# Mutations of a minibinder against a Methanomicrobiales fasciclin domain

The surface covered by the binder was a largely hydrophobic patch of leucine and methionine side chains, formed by helices and neighboring loops, with a short strand and charged residues at its rim. It belonged to a fasciclin domain-containing protein from Methanomicrobiales. The binder was a three-helix miniprotein of 65 residues.

Target sequence: MKNIIETLEDSENLSVFLDLIRMAGMEPMLRERGPFTVFVPTDEAFLRVEKERMDEIRRDADKLLLIVSYHVVPGILTSEDLRSVAAVRSSLGTGIVVRSSDRGITVNSVPIVEADAFCTNGICHAIASALVPPAIEIVTP

Starting binder: PSAEYYELLFPALMEVAAERYREEFGGSPESTEELLLFMLLDPEFFREVMREARERVAELEAAAQ

Predicted complex (target, then binder):
């Protein structure tokens, strides 16, 4: 069984977020510490982001730290665990809204597309979009 | 930074952010999510929060020696 970083390295479709983890400086934490639950946007999730914007994001390690850490939750939360809660708290202590139904599980309205990738130091869930705090519609850069 | 660094940094970051938000706006944010969003959208605010948070972590690490 592989740790979180090795699991992402071996995945065909989680490479962009792995790069962001590395640029944020969080690779040692996710390789060596835990347990963590990580919500991992797929590479497809990033196709809608313009290259220039991605390049700007990749150049700001401190902002990447905030973004990446919002996707990391202390503890192990399986899909079964997620179906039993209304919210979880990120490594920053900030809330992520969990909803579940017969159609699946969402985190901040983002669908989990592939759940329960068990790691030696946690669990990964692939998600359809990057997580943003609720109230994003009033956001202007 | 080491893996253990973030156990100190994340609480310091959120504490500094809340303090500076209160100083600037005269009240607390409605939620920690609003505070996180503000840091993502205001680069000068976030830069100063991060600078002070790192200073607090450095002081904590020095005191533990």
């Amino acid at each position: 069984m592989k740790n979180i970083i090795e699991t992402l390295e071996d995945s065909e479709n989680l490479s962009v977020f792995l790069d962001l983890i590395r640029m944020a400086g969080m690779e040692p934490m996710l390789r060596e510490r835990g347990p963590f639950t990580v919500f991992v946007p797929t590479d497809e999730a990033f196709l809608r982001v313009e290259k220039e914007r991605m390049d700007e994001i990749r150049r700001d390690a401190d902002k990447l730290l905030l973004i990446v850490s919002y996707h990391v939750v202390p503890g192990i939360l399986t899909s079964e665990d997620l179906r039993s809660v209304a919210a979880v708290r990120s490594s920053l202590g900030t809330g992520i809204v969990v909803r579940s139904s017969d159609r699946g599980i969402t985190v901040n309205s983002v669908p989990i597309v592939e759940a329960d990738a068990f790691c030696t130091n946690g669990i990964c869930h692939a998600i359809a979009s990057a997580l943003v705090p609720p109230a994003i519609e009033i956001v202007t850069p | 930074p080491s893996a253990e660094y973030y156990e100190l940094l994340f609480p310091a970051l959120m504490e500094v952010a809340a303090e500076r938000y209160r100083e600037e706006f005269g009240g607390s944010p409605e939620s920690t999510e609003e505070l996180l969003l503000f840091m993502l959208l205001d680069p000068e605010f976030f830069r100063e929060v991060m600078r002070e948070a790192r200073e607090r972590v450095a002081e904590l690490e020095a005191a533990a020696q």

All structures and binding changes were computed rather than measured, each outcome reflecting how a predictive model rated the variant's interface.

At the start, the binder's first helix placed Tyr6 and Phe10 against target Met26, Met29 and Leu65. Its second helix gathered Leu36, Met39 and Leu40 around target Leu66, and its third covered target Asp62. Each variant was made from the current lead, initially this design, and compared with it.

1. The variant L37V, M39V, L41P scored far below the starting design. In the second helix, Val37 met target Ala135 instead of Val139, Val39 no longer reached target Leu66, and Pro41 lost the leucine's faint contact with the target's tail. Binder Tyr6 also lost its hydrogen bond to the backbone of target Gly25. Proline and valine both suit helices poorly, so this helix may have been weakened.

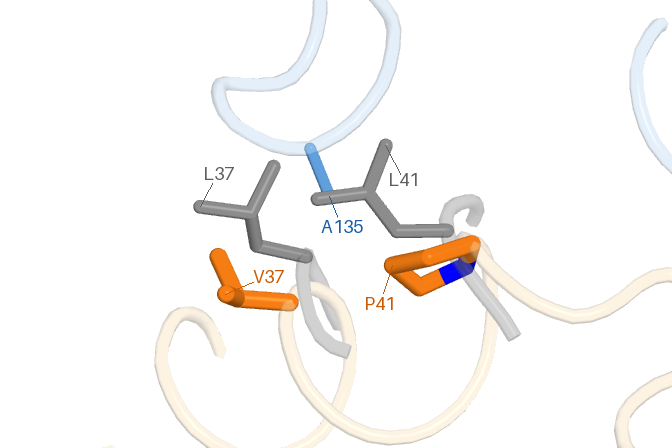
L37V and L41P near target Ala135, with the old binder laid onto the new pose, old side chains in gray, new ones in orange and the target in blue. Here and below, any dashes link polar atoms that lie close in one sampled model; the text counts only contacts that most of the models share.

2. A3N with F10M was expected to reduce affinity. In the first helix, Asn3 gained a hydrogen bond to target Glu32, while Met10 kept target Met29, Ser91 and Leu92 but gave up Met26, Leu65 and Ser69. A polar bond at the rim may have been poor compensation for lost packing around target Leu65.

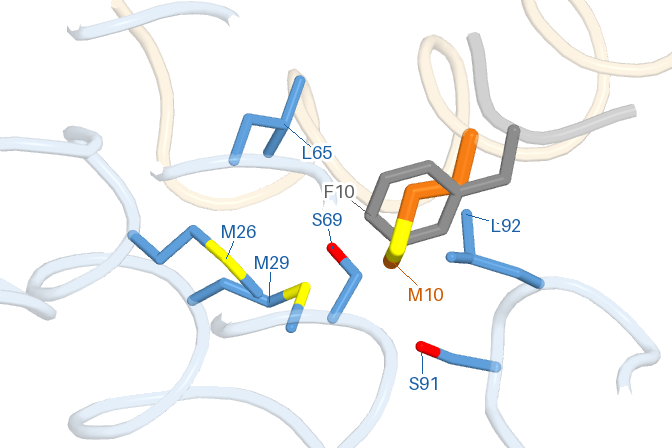
F10M among target Met26, Met29, Leu65, Ser69, Ser91 and Leu92.

3. M39W and M50I together scored far below the current lead. Binder Met39, in the second helix, had rested on target Leu66, and Met50, in the third, on target Asp62. The variant could not be placed reliably on the target, so no new contacts were available to explain the result.

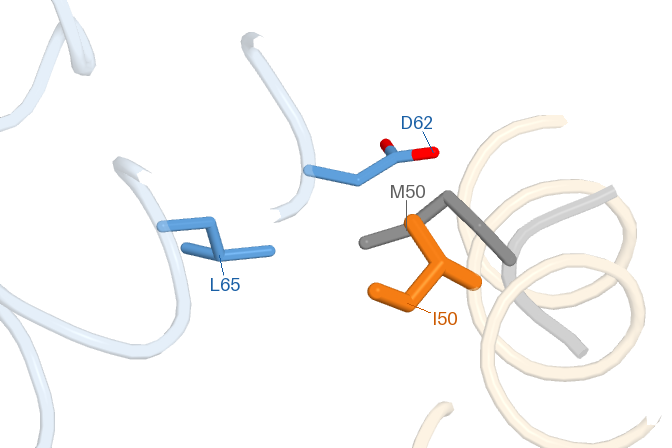
M50I beside target Asp62 and Leu65.

4. L41M, F46L and R54D scored about level with the current lead and were not retained. In the third helix, Leu46 preserved the phenylalanine's contacts with target Asp62 and Leu66 and added Lys63. The salt bridge from binder Arg54 to target Asp62 disappeared, and binder Met41 made no lasting contact. Either the bridge contributed little or another mutation offset its loss.

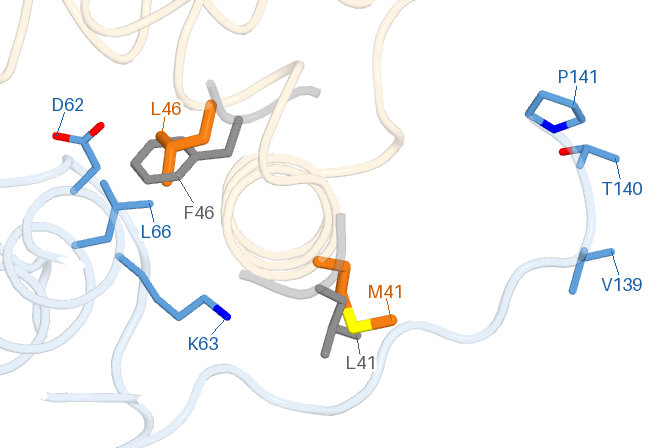
F46L and L41M with target Asp62, Lys63, Leu66, Val139 and Thr140.

5. L40W with F46I left predicted affinity essentially unchanged, and the current lead stood. Binder Trp40 exchanged target Leu66 and Pro133 for Lys63, Ile67 and Ile136, while Ile46 still lay against target Asp62 and Leu66. Binder Met50 gained target Leu65, but Tyr6 lost its hydrogen bond. A large ring apparently could fit here, with gains and losses roughly cancelling.

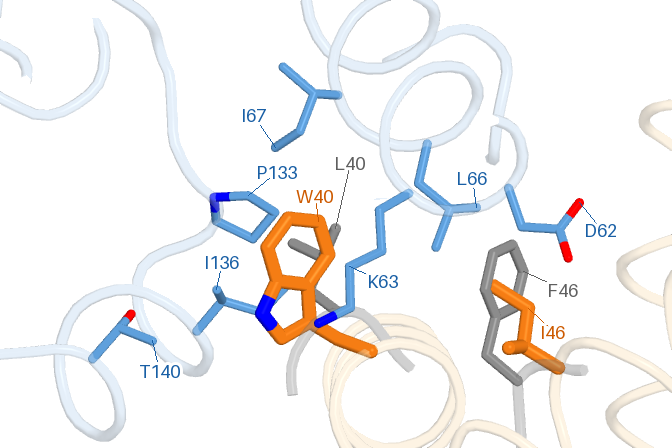
L40W and F46I with target Asp62, Lys63, Leu66, Ile67, Pro133 and Ile136.

6. The combination P1V, L40F, L41D scored below the current lead. Binder Phe40 kept target Leu66, traded Pro133 for Lys63 and Ile67, and hydrogen-bonded through its backbone to that lysine. Terminal Val1 only grazed the target, and Asp41 made no stable contact. Binder Met14 lost target Leu92, and Tyr6 its hydrogen bond. These losses, or aspartate's low helix propensity, may have outweighed the gains.

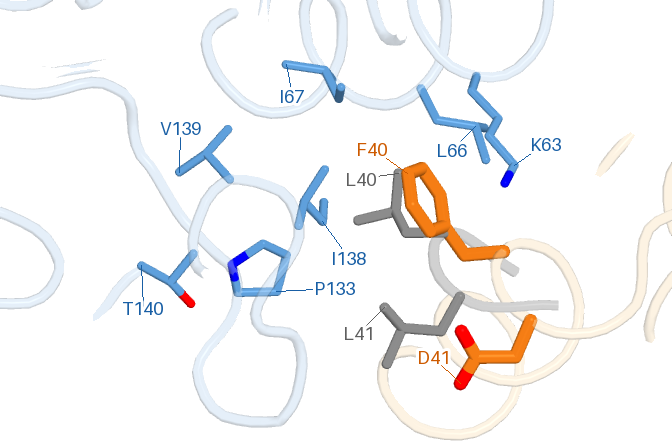
L40F and L41D with target Lys63, Leu66, Ile67, Pro133 and Val139.

7. E30K with T32L was expected to enhance affinity, and this variant became the current lead. In the second helix, Thr32 had only brushed the target strand from Gly93 to Gly95, whereas Leu32 settled against target Thr94. Binder position 30, in a loop, made no persistent contact before or after. The longer nonpolar side chain offered a plausible explanation, although the charge reversal could also have contributed.

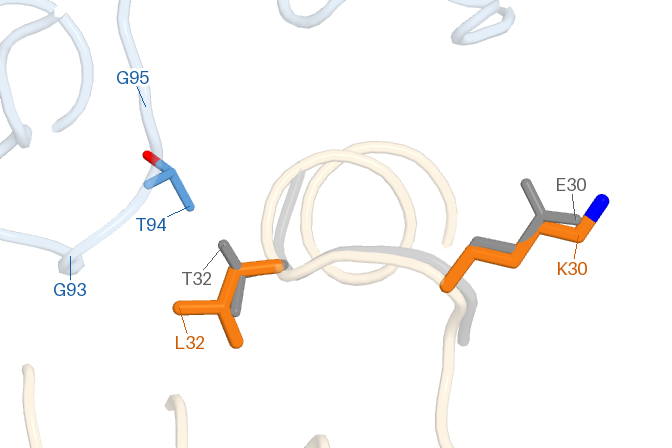
T32L and E30K with target Gly93, Thr94 and Gly95.

8. L9G and F46M were expected to reduce affinity sharply. Binder Leu9 had only skimmed target Leu65, and Phe46 had covered target Asp62 and Leu66. No dependable binding arrangement emerged for the variant. Glycine may have loosened the first helix, but its effect could not be separated from that of the methionine.

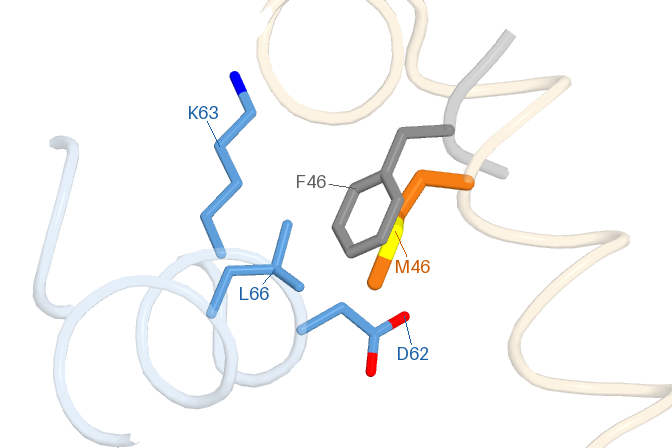
F46M beside target Asp62, Lys63 and Leu66.

9. With L32F, L36V and F46Y, the binder scored far below the current lead. Its position on the target became uncertain, leaving only the old contacts as a guide. Binder Leu36 had sat among target Leu66, Tyr70, Leu92, Thr94 and Pro133, a pocket that valine might underfill. The larger side chains at binder positions 32 and 46 could also have interfered.

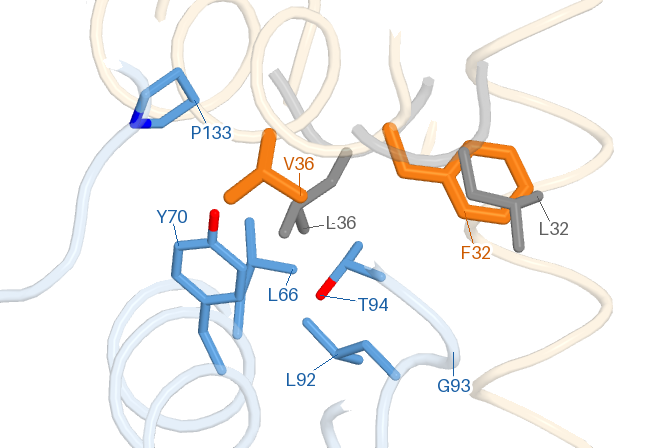
L36V and L32F with target Leu66, Tyr70, Leu92, Thr94 and Pro133.

10. E7F paired with L37M scored below the current lead. In the first helix, Phe7 replaced a salt bridge to target Arg33 with packing against Arg33 and Phe36. Binder Met37 made firmer contact with target Pro133, while Ala3 shifted from target Pro28 and Glu32 to Met29. The contacts did not reveal which mutation was responsible.

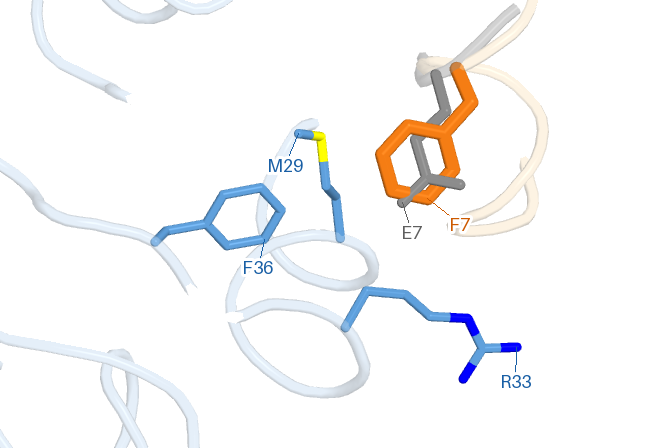
E7F beside target Met29, Arg33 and Phe36.

11. S2A, L13I and L37M were expected to reduce affinity. In the first helix, Leu13 had pressed against target Leu66, which Ile13 scarcely reached. Binder Ala2 lost a marginal contact with target Pro28, and Met37 now met target Ala135 and Ile136. Thinner coverage of Leu66 was one possible cause, and L37M, shared with the previous variant, was another.

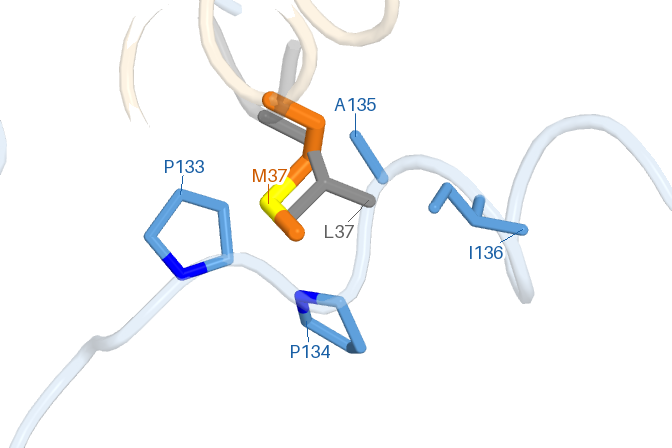
L37M beside target Pro133, Pro134, Ala135 and Ile136.

12. The variant E7D, E33I, F46P scored far below the current lead. Binder Asp7 maintained the salt bridge to target Arg33. In the second helix, Ile33 lay against target Tyr70, Thr94, Pro133 and Pro134 but could not reproduce the glutamate's hydrogen bond to the Gly95 backbone. Binder Pro46 left target Asp62 and Leu66 for Lys63. Both the missing bond and a proline within the third helix were plausible liabilities.

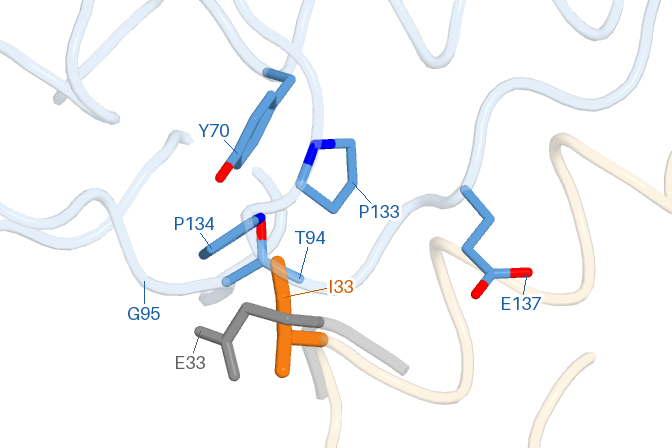
E33I with target Tyr70, Thr94, Gly95, Pro133 and Pro134.

13. F10L with F46L scored above the current lead and replaced it. Binder Leu10 retained target Leu65, Ser69 and Leu92 while releasing Met26, Met29 and Ser91, and binder Glu7 picked up Met29. Unlike the earlier methionine at position 10, leucine preserved the contacts with Leu65 and Ser69, which suggested that placement mattered more than breadth. Binder Leu46 again added target Lys63, although neither mutation was tested alone.

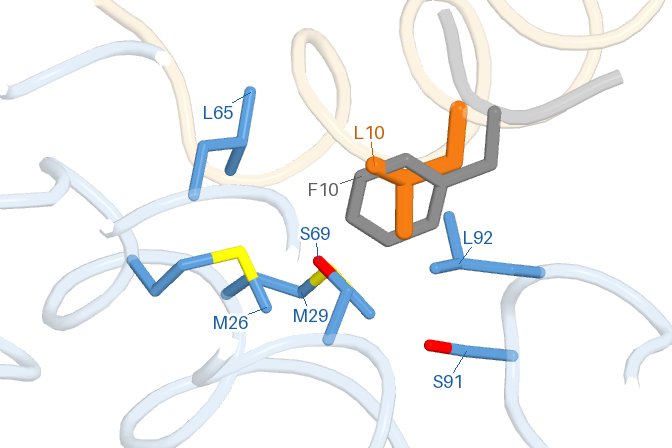
F10L among target Met26, Met29, Leu65, Ser69, Ser91 and Leu92.

14. M14N together with L32Q was expected to reduce affinity. In the first helix, Asn14 stayed against target Leu92 and added a hydrogen bond to its backbone. Binder Gln32 touched target Gly93 and Thr94, where the current lead's leucine touched Gly93. Binder Tyr6 gained a bond to the backbone of target Ala24 but lost Met29. The new bonds perhaps failed to repay the cost of stripping water from the amides.

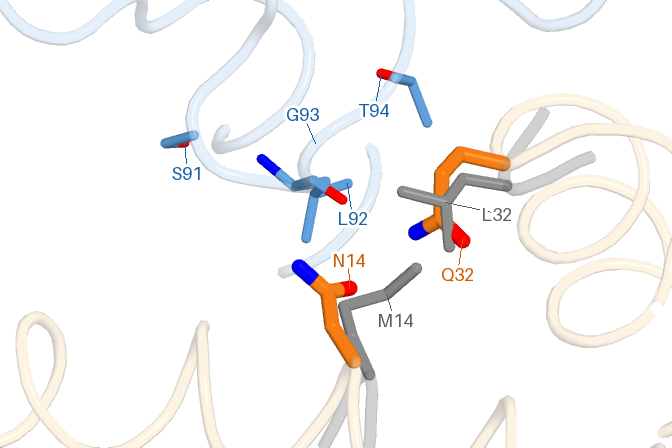
L32Q and M14N with target Ser91, Leu92, Gly93 and Thr94.

15. S2A, E7Y and P43S were expected to enhance affinity and were carried into the current lead. Binder Tyr7 gave up the salt bridge but remained against target Met29 and Arg33 and reached Phe36. In the third helix, Ser43 hydrogen-bonded to target Lys63, where proline had made no lasting contact. Binder Ala2 lay clear of the target, and Leu32 lost target Gly93. Either the ring or the new bond may have helped, though the similar Phe7 had appeared in a lower-scoring variant.

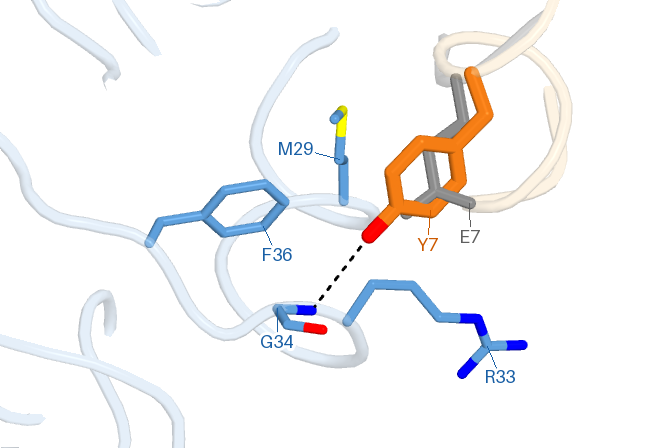
E7Y with target Met29, Arg33, Gly34 and Phe36.

16. L40V with L46I scored far below the current lead. Binder Val40 kept its backbone hydrogen bond to target Lys63 and its contact with Leu66, but lost packing against Lys63, Ile67 and Pro133. Binder Ile46 lost target Asp62. Since isoleucine had been tolerated alongside Trp40, the short valine was the likelier cause, although the surrounding sequence had since changed.

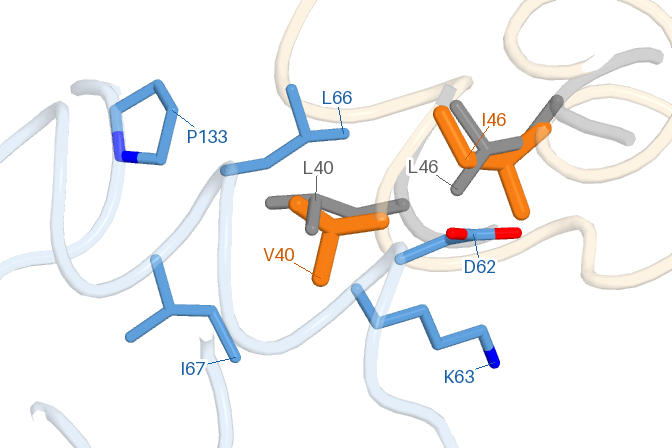
L40V and L46I with target Asp62, Lys63, Leu66, Ile67 and Pro133.

The best design was variant 15, which carried S2A, E7Y, F10L, E30K, T32L, P43S and F46L. It scored far above the starting binder, and its interface was predicted with confidence.

Final binder: PAAEYYYLLLPALMEVAAERYREEFGGSPKSLEELLLFMLLDSEFLREVMREARERVAELEAAAQ

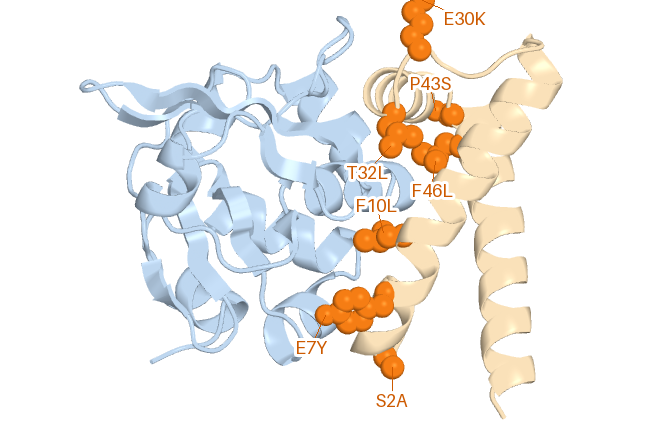
The final complex, with the target in pale blue, the binder in pale orange and side chains that differ from the start as orange spheres.

The predictions favored a nonpolar binder face over target Leu65, Leu66 and Leu92, made of leucines at positions 10, 13, 36, 40 and 46 and methionines at 14 and 39. Tyrosines at binder positions 6 and 7 covered the adjoining area around target Met29. At the rim, the favored design formed hydrogen bonds from Tyr6 and Glu33 to the target backbone and from Ser43 to target Lys63. It also kept salt bridges from Glu4 to target Arg33 and from Arg54 to target Asp62, though the latter appeared dispensable in one combination.

The predictions disfavored variants that put proline or glycine into the helices, valine at binder positions 36, 39 or 40, methionine at 37, or polar amides at 14 and 32. Because mutations always came in groups, each of these preferences remained an inference. Overall, the predictions favored adding hydrogen bonds at the rim only where the central nonpolar packing was preserved.